The target is a replicative helicase inhibitor G39P N-terminal domain-containing protein from unclassified Caudoviricetes.

Target sequence: MTPPEVVRLLAIIATFDNRRVEESTIAAWSAVFDGTPWTFEECRQAVIRHARDSTDYLQPAHVIRGARIVRDEAERDERRQRALNPPPREVGVPKPENFDALVKQAQEEARAARSTG

Starting nanobody, numbered sequentially along the chain: QVQLQESGGGLVQAGGSLRLSCAASGRTYLIENMGWFRQAPGKEREFVATVNYSGTNIVYADFVKGRFTLSRDNAKNMVYLQMNSLKPEDTAVYYCGAQDVLSDLDPRGDFDYWGQGTQVTVSS

A model of the two together, with the target as the first chain:
């Protein structure tokens, strides 16, 4: 997350717990998120999950852990949707030489995704 | 409280080039979008270009047509407008603007912070 995104996230957090957001708060949170791979949207979702699931005072570690969970769930959902709705084949392209193997693999991925849900 | 200071304006012949600079100071962690607007005498202020904090979204007005290049250096809190192939109709006061991350983030909309402007004059 960028420093402006940290400011935006802290404004959302303050709506839940009325914490004061000072320049030192922004600097500390910006330092924690500097170089981390988590997007603002993943962090925003992590804040919402924490507000739903816990009464603990929200710390940066909660957001980072929650953002990882949000990403892992989104990637799991994406794999399940691709298995159920595979991309269209190219129009006018001959059937791939390994077509039957690809179909079998897609069917196994879709079955596995439903059973682990 | 964000302050913006433009530099690099001046007089240039048609077909020439100028590089405008904008230095941001103060609470620069508030700034999501930075960019340039211009205003010719008797005309409304018009959008030129904006860039987001990460540099991943750069938007240009249609009249730019590849003649201007916007860049941003967050380590120096600077934004630059390289203006090439300048035309007499580019003559205006050029304003640096910045959008607060807590505002409506419309790259073509209103900006929260403004510089004093720098004059660009393109002679034929």
């Amino acid at each position: 997350m960028t420093p402006p995104e940290v400011v935006r996230l802290l404004a959302i957090i303050a709506t839940f717990d009325n914490r004061r957001v000072e320049e030192s708060t922004i600097a500390a949170w910006s330092a924690v998120f500097d170089g981390t791979p988590w997007t603002f949207e993943e962090c925003r979702q992590a804040v919402i999950r924490h507000a739903r699931d816990s009464t603990d005072y929200l710390q940066p570690a909660h957001v980072i852990r929650g953002a990882r969970i949000v990403r892992d769930e989104a990637e799991r959902d994406e794999r399940r949707q691709r298995a159920l709705n595979p991309p269209p084949r190219e129009v006018g392209v001959p059937k791939p030489e390994n077509f039957d193997a690809l179909v079998k693999q897609a069917q196994e991925e879709a079955r596995a995704a439903r059973s682990t849900g | 409280q964000v302050q913006l200071q433009e530099s690099g304006g001046g007089l240039v012949q048609a077909g020439g080039s100028l590089r405008l600079s904008c230095a941001a100071s103060g609470r620069t962690y508030l700034i999501e979008n930075m960019g340039w607007f211009r205003q010719a005498p008797g005309k409304e202020r018009e959008f030129v270009a904006t860039v987001n904090y990460s540099g991943t979204n750069i938007v240009y007005a249609d009249f730019v047509k590849g003649r201007f290049t916007l860049s941003r250096d967050n380590a120096k809190n600077m934004v630059y407008l390289q203006m090439n192939s300048l035309k007499p109709e580019d003559t205006a006061v050029y304003y640096c603007g910045a959008q607060d991350v807590l505002s409506d983030l419309d790259p073509r909309g209103d900006f929260d912070y403004w510089g004093q402007g720098t004059q660009v004059t393109v002679s034929s």

All structures and binding outcomes here are computed predictions, not measurements.

## Step 1: E32→D/N57→K/L105→Y

The binder's E32, in CDR1, only grazed target T2 and P4, while its N57 (CDR2) and L105 (CDR3) had no consistent contacts. With all three swaps, predicted binding was much weaker. No reliable complex emerged, and the loss could not be assigned to any one swap.

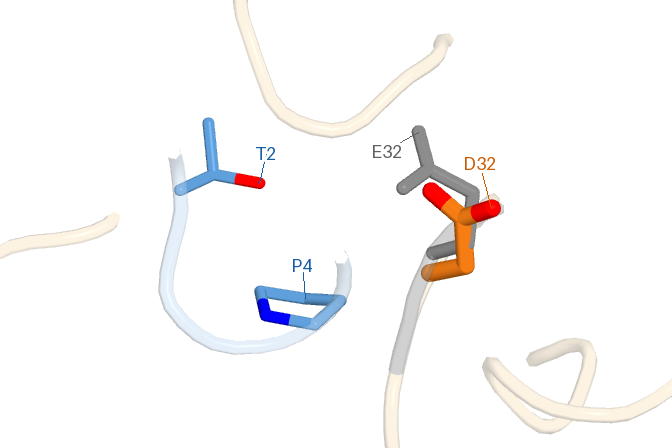
E32→D overlaid on the earlier pose, with the old side chain gray, the new one orange, and target T2 and P4 blue. Each close-up shows one of several predicted models, with close polar atoms joined by dashes; only those that persist from model to model count as bonds in the text.

## Step 2: Y53→H

In the starting binder's CDR2, Y53 lay against target T2, P3 and P4. Histidine weakened predicted binding sharply and left no dependable pose. Aromatic rings stack well on prolines, and the smaller, more polar imidazole probably covered these two poorly.

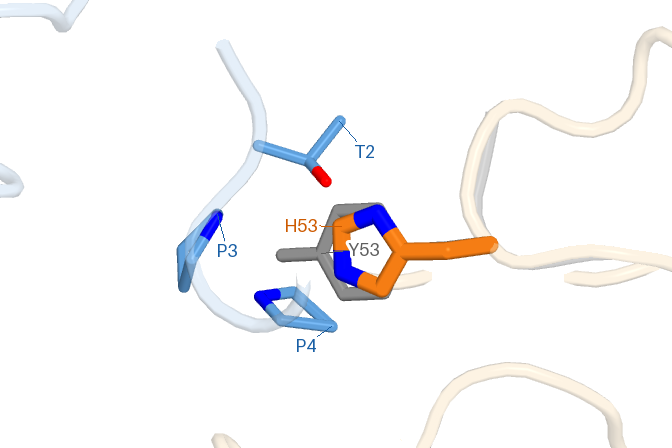
Y53→H placed on the earlier pose, beside target T2, P3 and P4.

## Step 3: V101→T

V101 in CDR3 sat against a target helix, touching P4, V7 and R8. Predicted binding was stronger with threonine, and this design became the current lead.

T101 kept all three contacts and added a hydrogen bond to the backbone of target P4. Binder L102 and L105 also gained packing against target R8. Threonine has nearly valine's shape, so it likely supplied a hydroxyl without spoiling the fit.

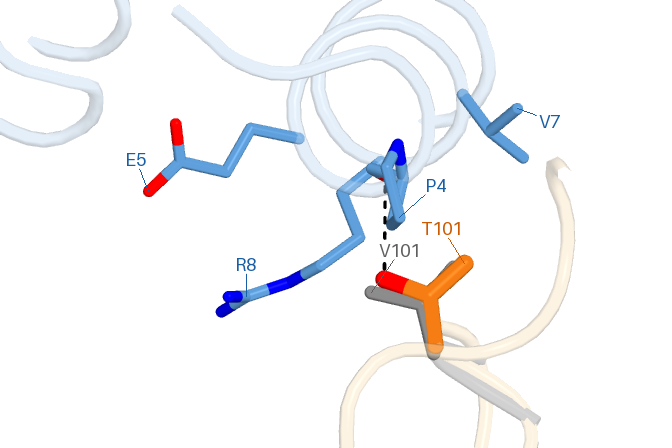
V101→T with target P4, E5, V7 and R8.

## Step 4: Y29→N

Y29 in CDR1 hydrogen-bonded to target E23 and rested against both E23 and I26. The swap made predicted binding far weaker. The binder could not be placed reliably; asparagine can form hydrogen bonds, but was perhaps too short to replace either interaction.

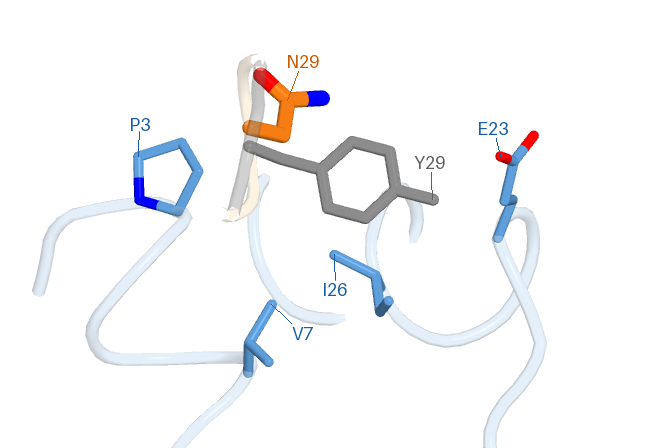
Y29→N on the earlier pose, near target P3, V7, E23 and I26.

## Step 5: E32→Y

In the current lead, E32 touched target P4 and lay near the like charge of target E5. Predicted binding became much weaker with tyrosine, with no trustworthy pose. Any relief of repulsion may have been outweighed by the difficulty of fitting a bulky ring.

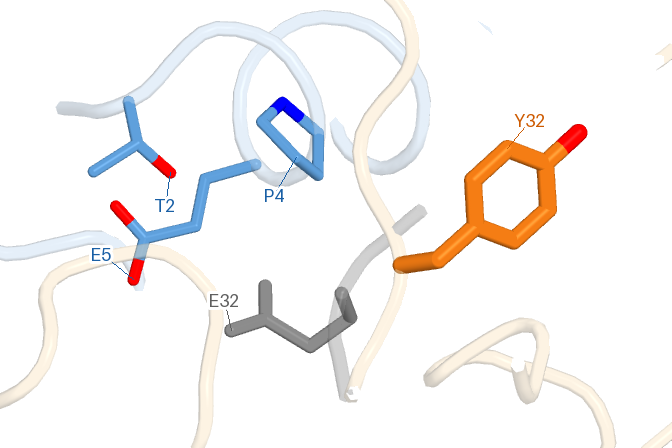
E32→Y superposed on the earlier pose, with target T2, P4 and E5.

## Step 6: T101→S

Binder T101 contacted target P4, V7 and R8 and hydrogen-bonded to the P4 backbone. Serine gave weaker predicted binding. It preserved both interactions with P4 and made a backbone hydrogen bond to R8, but no longer packed against V7 or R8. Threonine's methyl group therefore seemed to matter alongside its hydroxyl.

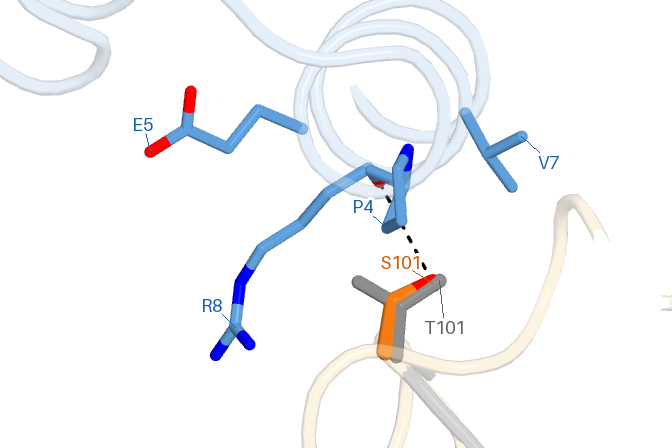
T101→S beside target P4, E5, V7 and R8.

## Step 7: S54→L

S54 in CDR2 made only glancing contact with target T2. Leucine left predicted binding far weaker and the pose unresolved. So light a contact did not explain the loss, though the added bulk might have disturbed the loop carrying binder Y53.

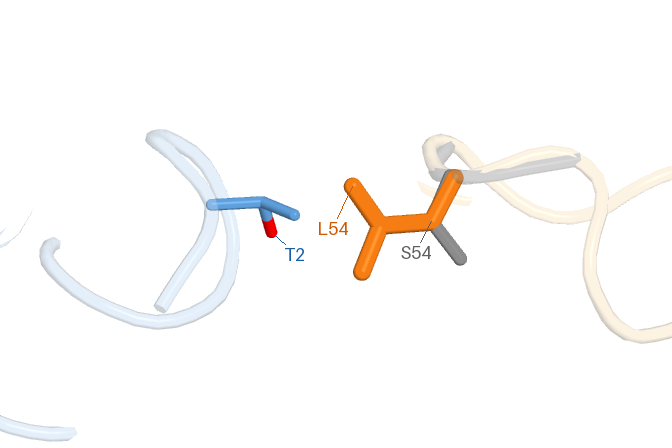
S54→L on the earlier pose, next to target T2.

## Step 8: L102→W

L102 in CDR3 leaned on target V7 and R8. With tryptophan, predicted binding was much weaker. The ring retained both contacts and reached target A11 and Q107, while binder L105 lost its packing against R8. Although it touched more residues, the large indole probably fitted the helix less well than leucine.

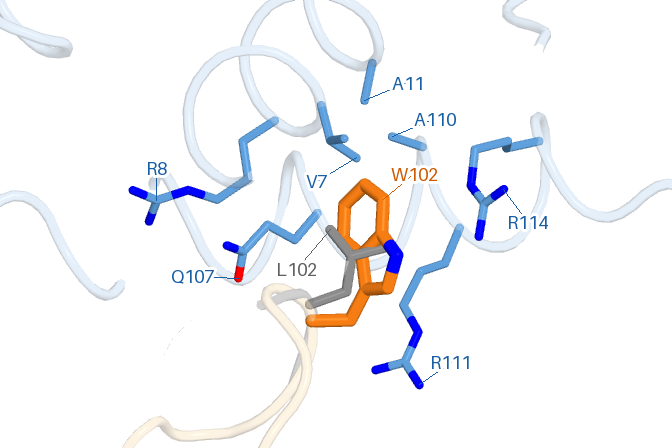
L102→W, with the old binder laid onto the new pose, near target V7, R8, A11 and Q107.

## Step 9: Y29→R/I31→V/D100→N

Binder Y29 contacted target E23 and I26, hydrogen-bonding to the former. I31 in CDR1 skimmed target P4, and D100 in CDR3 had no regular partner. Together the swaps strengthened predicted binding, and all three joined T101 in the current lead.

R29 formed a salt bridge with target E23 and lay along P3, I26 and A27, while binder L30 gained contact with target V7. The binder's V31 still only skimmed P4, and its N100 found no steady partner. Arginine's reach and positive charge offered the likeliest explanation, but no variant separated its effect from the other two.

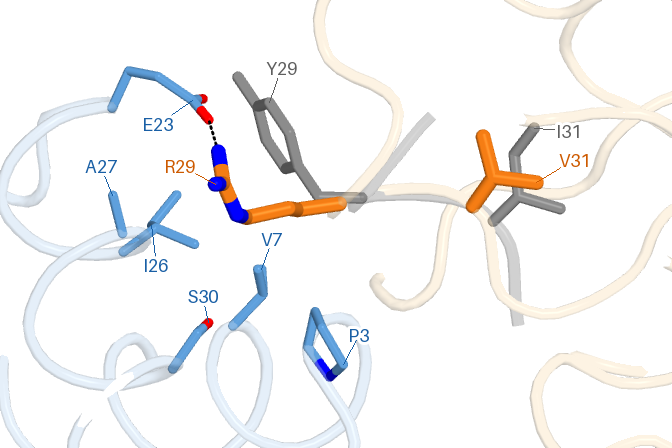
Y29→R/I31→V with target P3, V7, E23, I26, A27 and S30.

## Step 10: R27→K/V31→I/L102→K

R27 in CDR1 made a second salt bridge to target E23. Binder V31 brushed target P4, and binder L102 covered target V7 and R8. This combination greatly weakened predicted binding and produced no credible pose. Lysine at 102 may have been repelled by R8, and lysine at 27 may have held E23 less well, but the effects were not separable.

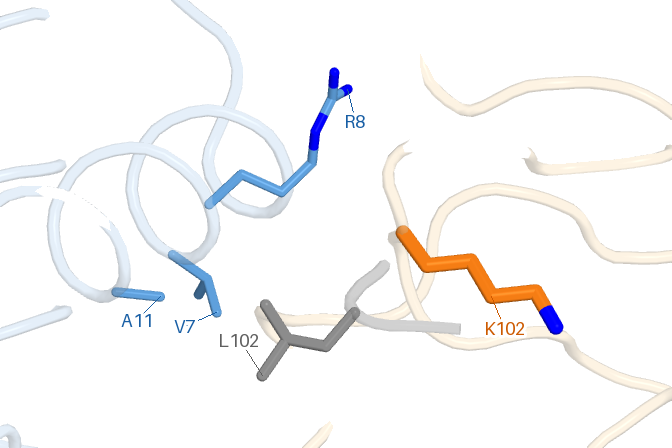
L102→K set on the earlier pose, facing target V7, R8 and A11.

## Step 11: L30→Y/V31→Y/T101→E

Binder L30 touched target V7, its neighbour V31 grazed target P4, and binder T101 held target P4, V7 and R8. Predicted binding came out far weaker.

The binder shifted. Its Y30 met target P3, V7 and I26, and its Y31 met V7. Binder E101 lay against target V7 and A11, with a backbone hydrogen bond to R8 but none to P4. Although binder R29 and L102 each gained some packing, R29 left P3 and I26, and R27 lost its salt bridge. The three larger side chains plausibly pushed the loops out of register.

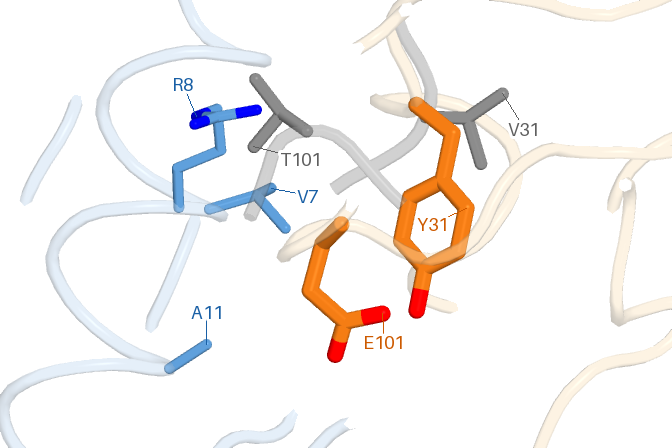
V31→Y/T101→E near target V7, R8 and A11, with the old binder laid onto the new pose.

## Step 12: T101→M

The current lead's T101 nestled among target P4, V7 and R8, hydrogen-bonded to the P4 backbone. Methionine made predicted binding much weaker. No reliable arrangement was found, and the long side chain, which lacks a hydroxyl, probably overfilled a spot suited to compact, branched residues.

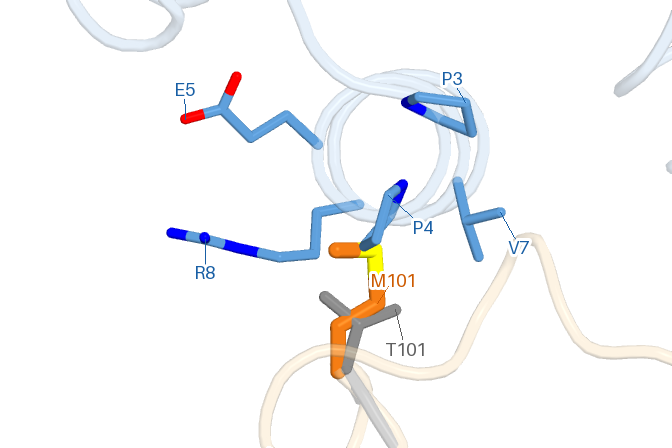
T101→M on the earlier pose, among target P3, P4, E5, V7 and R8.

## Step 13: L105→R

Binder L105 now made only marginal contact with target R8. Predicted binding was essentially unchanged by arginine, so the current lead kept leucine. R105 packed against R8 but brought two positive charges together, and these effects may have cancelled.

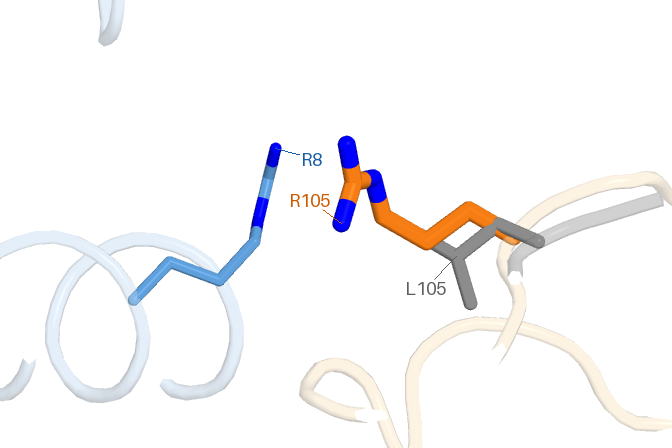
L105→R alongside target R8.

## Step 14: R29→D/V31→G/L105→S

Binder R29 paired with target E23 and covered P3, I26 and A27. Binder V31 and L105 lightly touched target P4 and R8, respectively. After these swaps, predicted binding was far weaker and the pose uncertain. Aspartate would be expected to repel E23, though glycine could also have loosened CDR1, and none of the swaps was tested alone.

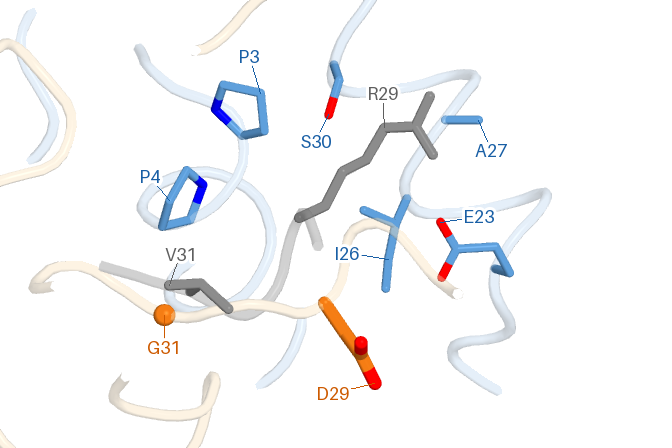
R29→D/V31→G on the earlier pose, with target P3, P4, E23, I26 and A27.

## Step 15: L102→N

Binder L102 rested on target V7 and R8. Much weaker predicted binding followed the swap. The pose moved, leaving N102 in only faint contact with target V7, R8 and A11. A polar amide was probably a poor match for valine and the hydrocarbon stem of arginine.

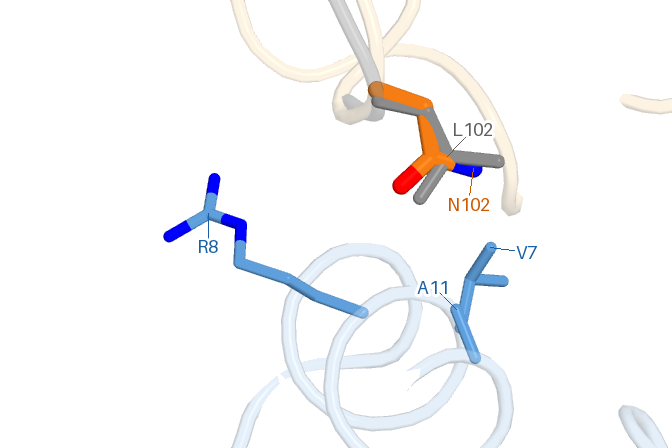
L102→N with target V7, R8 and A11.

## The final design and what the target wants

The best design came from step 9 and carried Y29→R/I31→V/D100→N/V101→T. Its predicted binding was stronger than the starting nanobody's, and its interface was modelled with moderate confidence.

Final sequence: QVQLQESGGGLVQAGGSLRLSCAASGRTRLVENMGWFRQAPGKEREFVATVNYSGTNIVYADFVKGRFTLSRDNAKNMVYLQMNSLKPEDTAVYYCGAQNTLSDLDPRGDFDYWGQGTQVTVSS

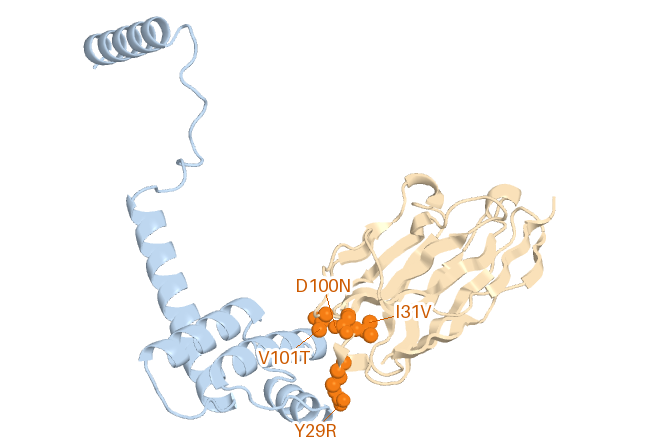
The whole final complex, with the target pale blue, the binder pale orange, and side chains changed from the start as orange spheres.

The predictions favored a close fit to three neighbouring target patches. Against P4, V7 and R8, binder position 101 did best with threonine, which combined compact packing with a hydrogen bond to the target backbone. Position 102 did best with leucine, a medium-sized hydrophobe, and binder L30 also contacted V7. Over target T2, P3 and P4, the predictions preferred tyrosine at binder 53, with binder E32 and S54 left intact. At target E23, the favored design used binder arginines 27 and 29, the latter also long enough to cover target I26 and A27, although neither arginine's contribution was isolated.

The predictions argued against shrinking or lengthening binder 101, placing a bulky or polar residue at 102, adding bulk at 32 or 54, and using a short polar residue at 29. Evidence against an acid at 29 or a base at 102 came only from combined swaps, but matched the charges of target E23 and R8.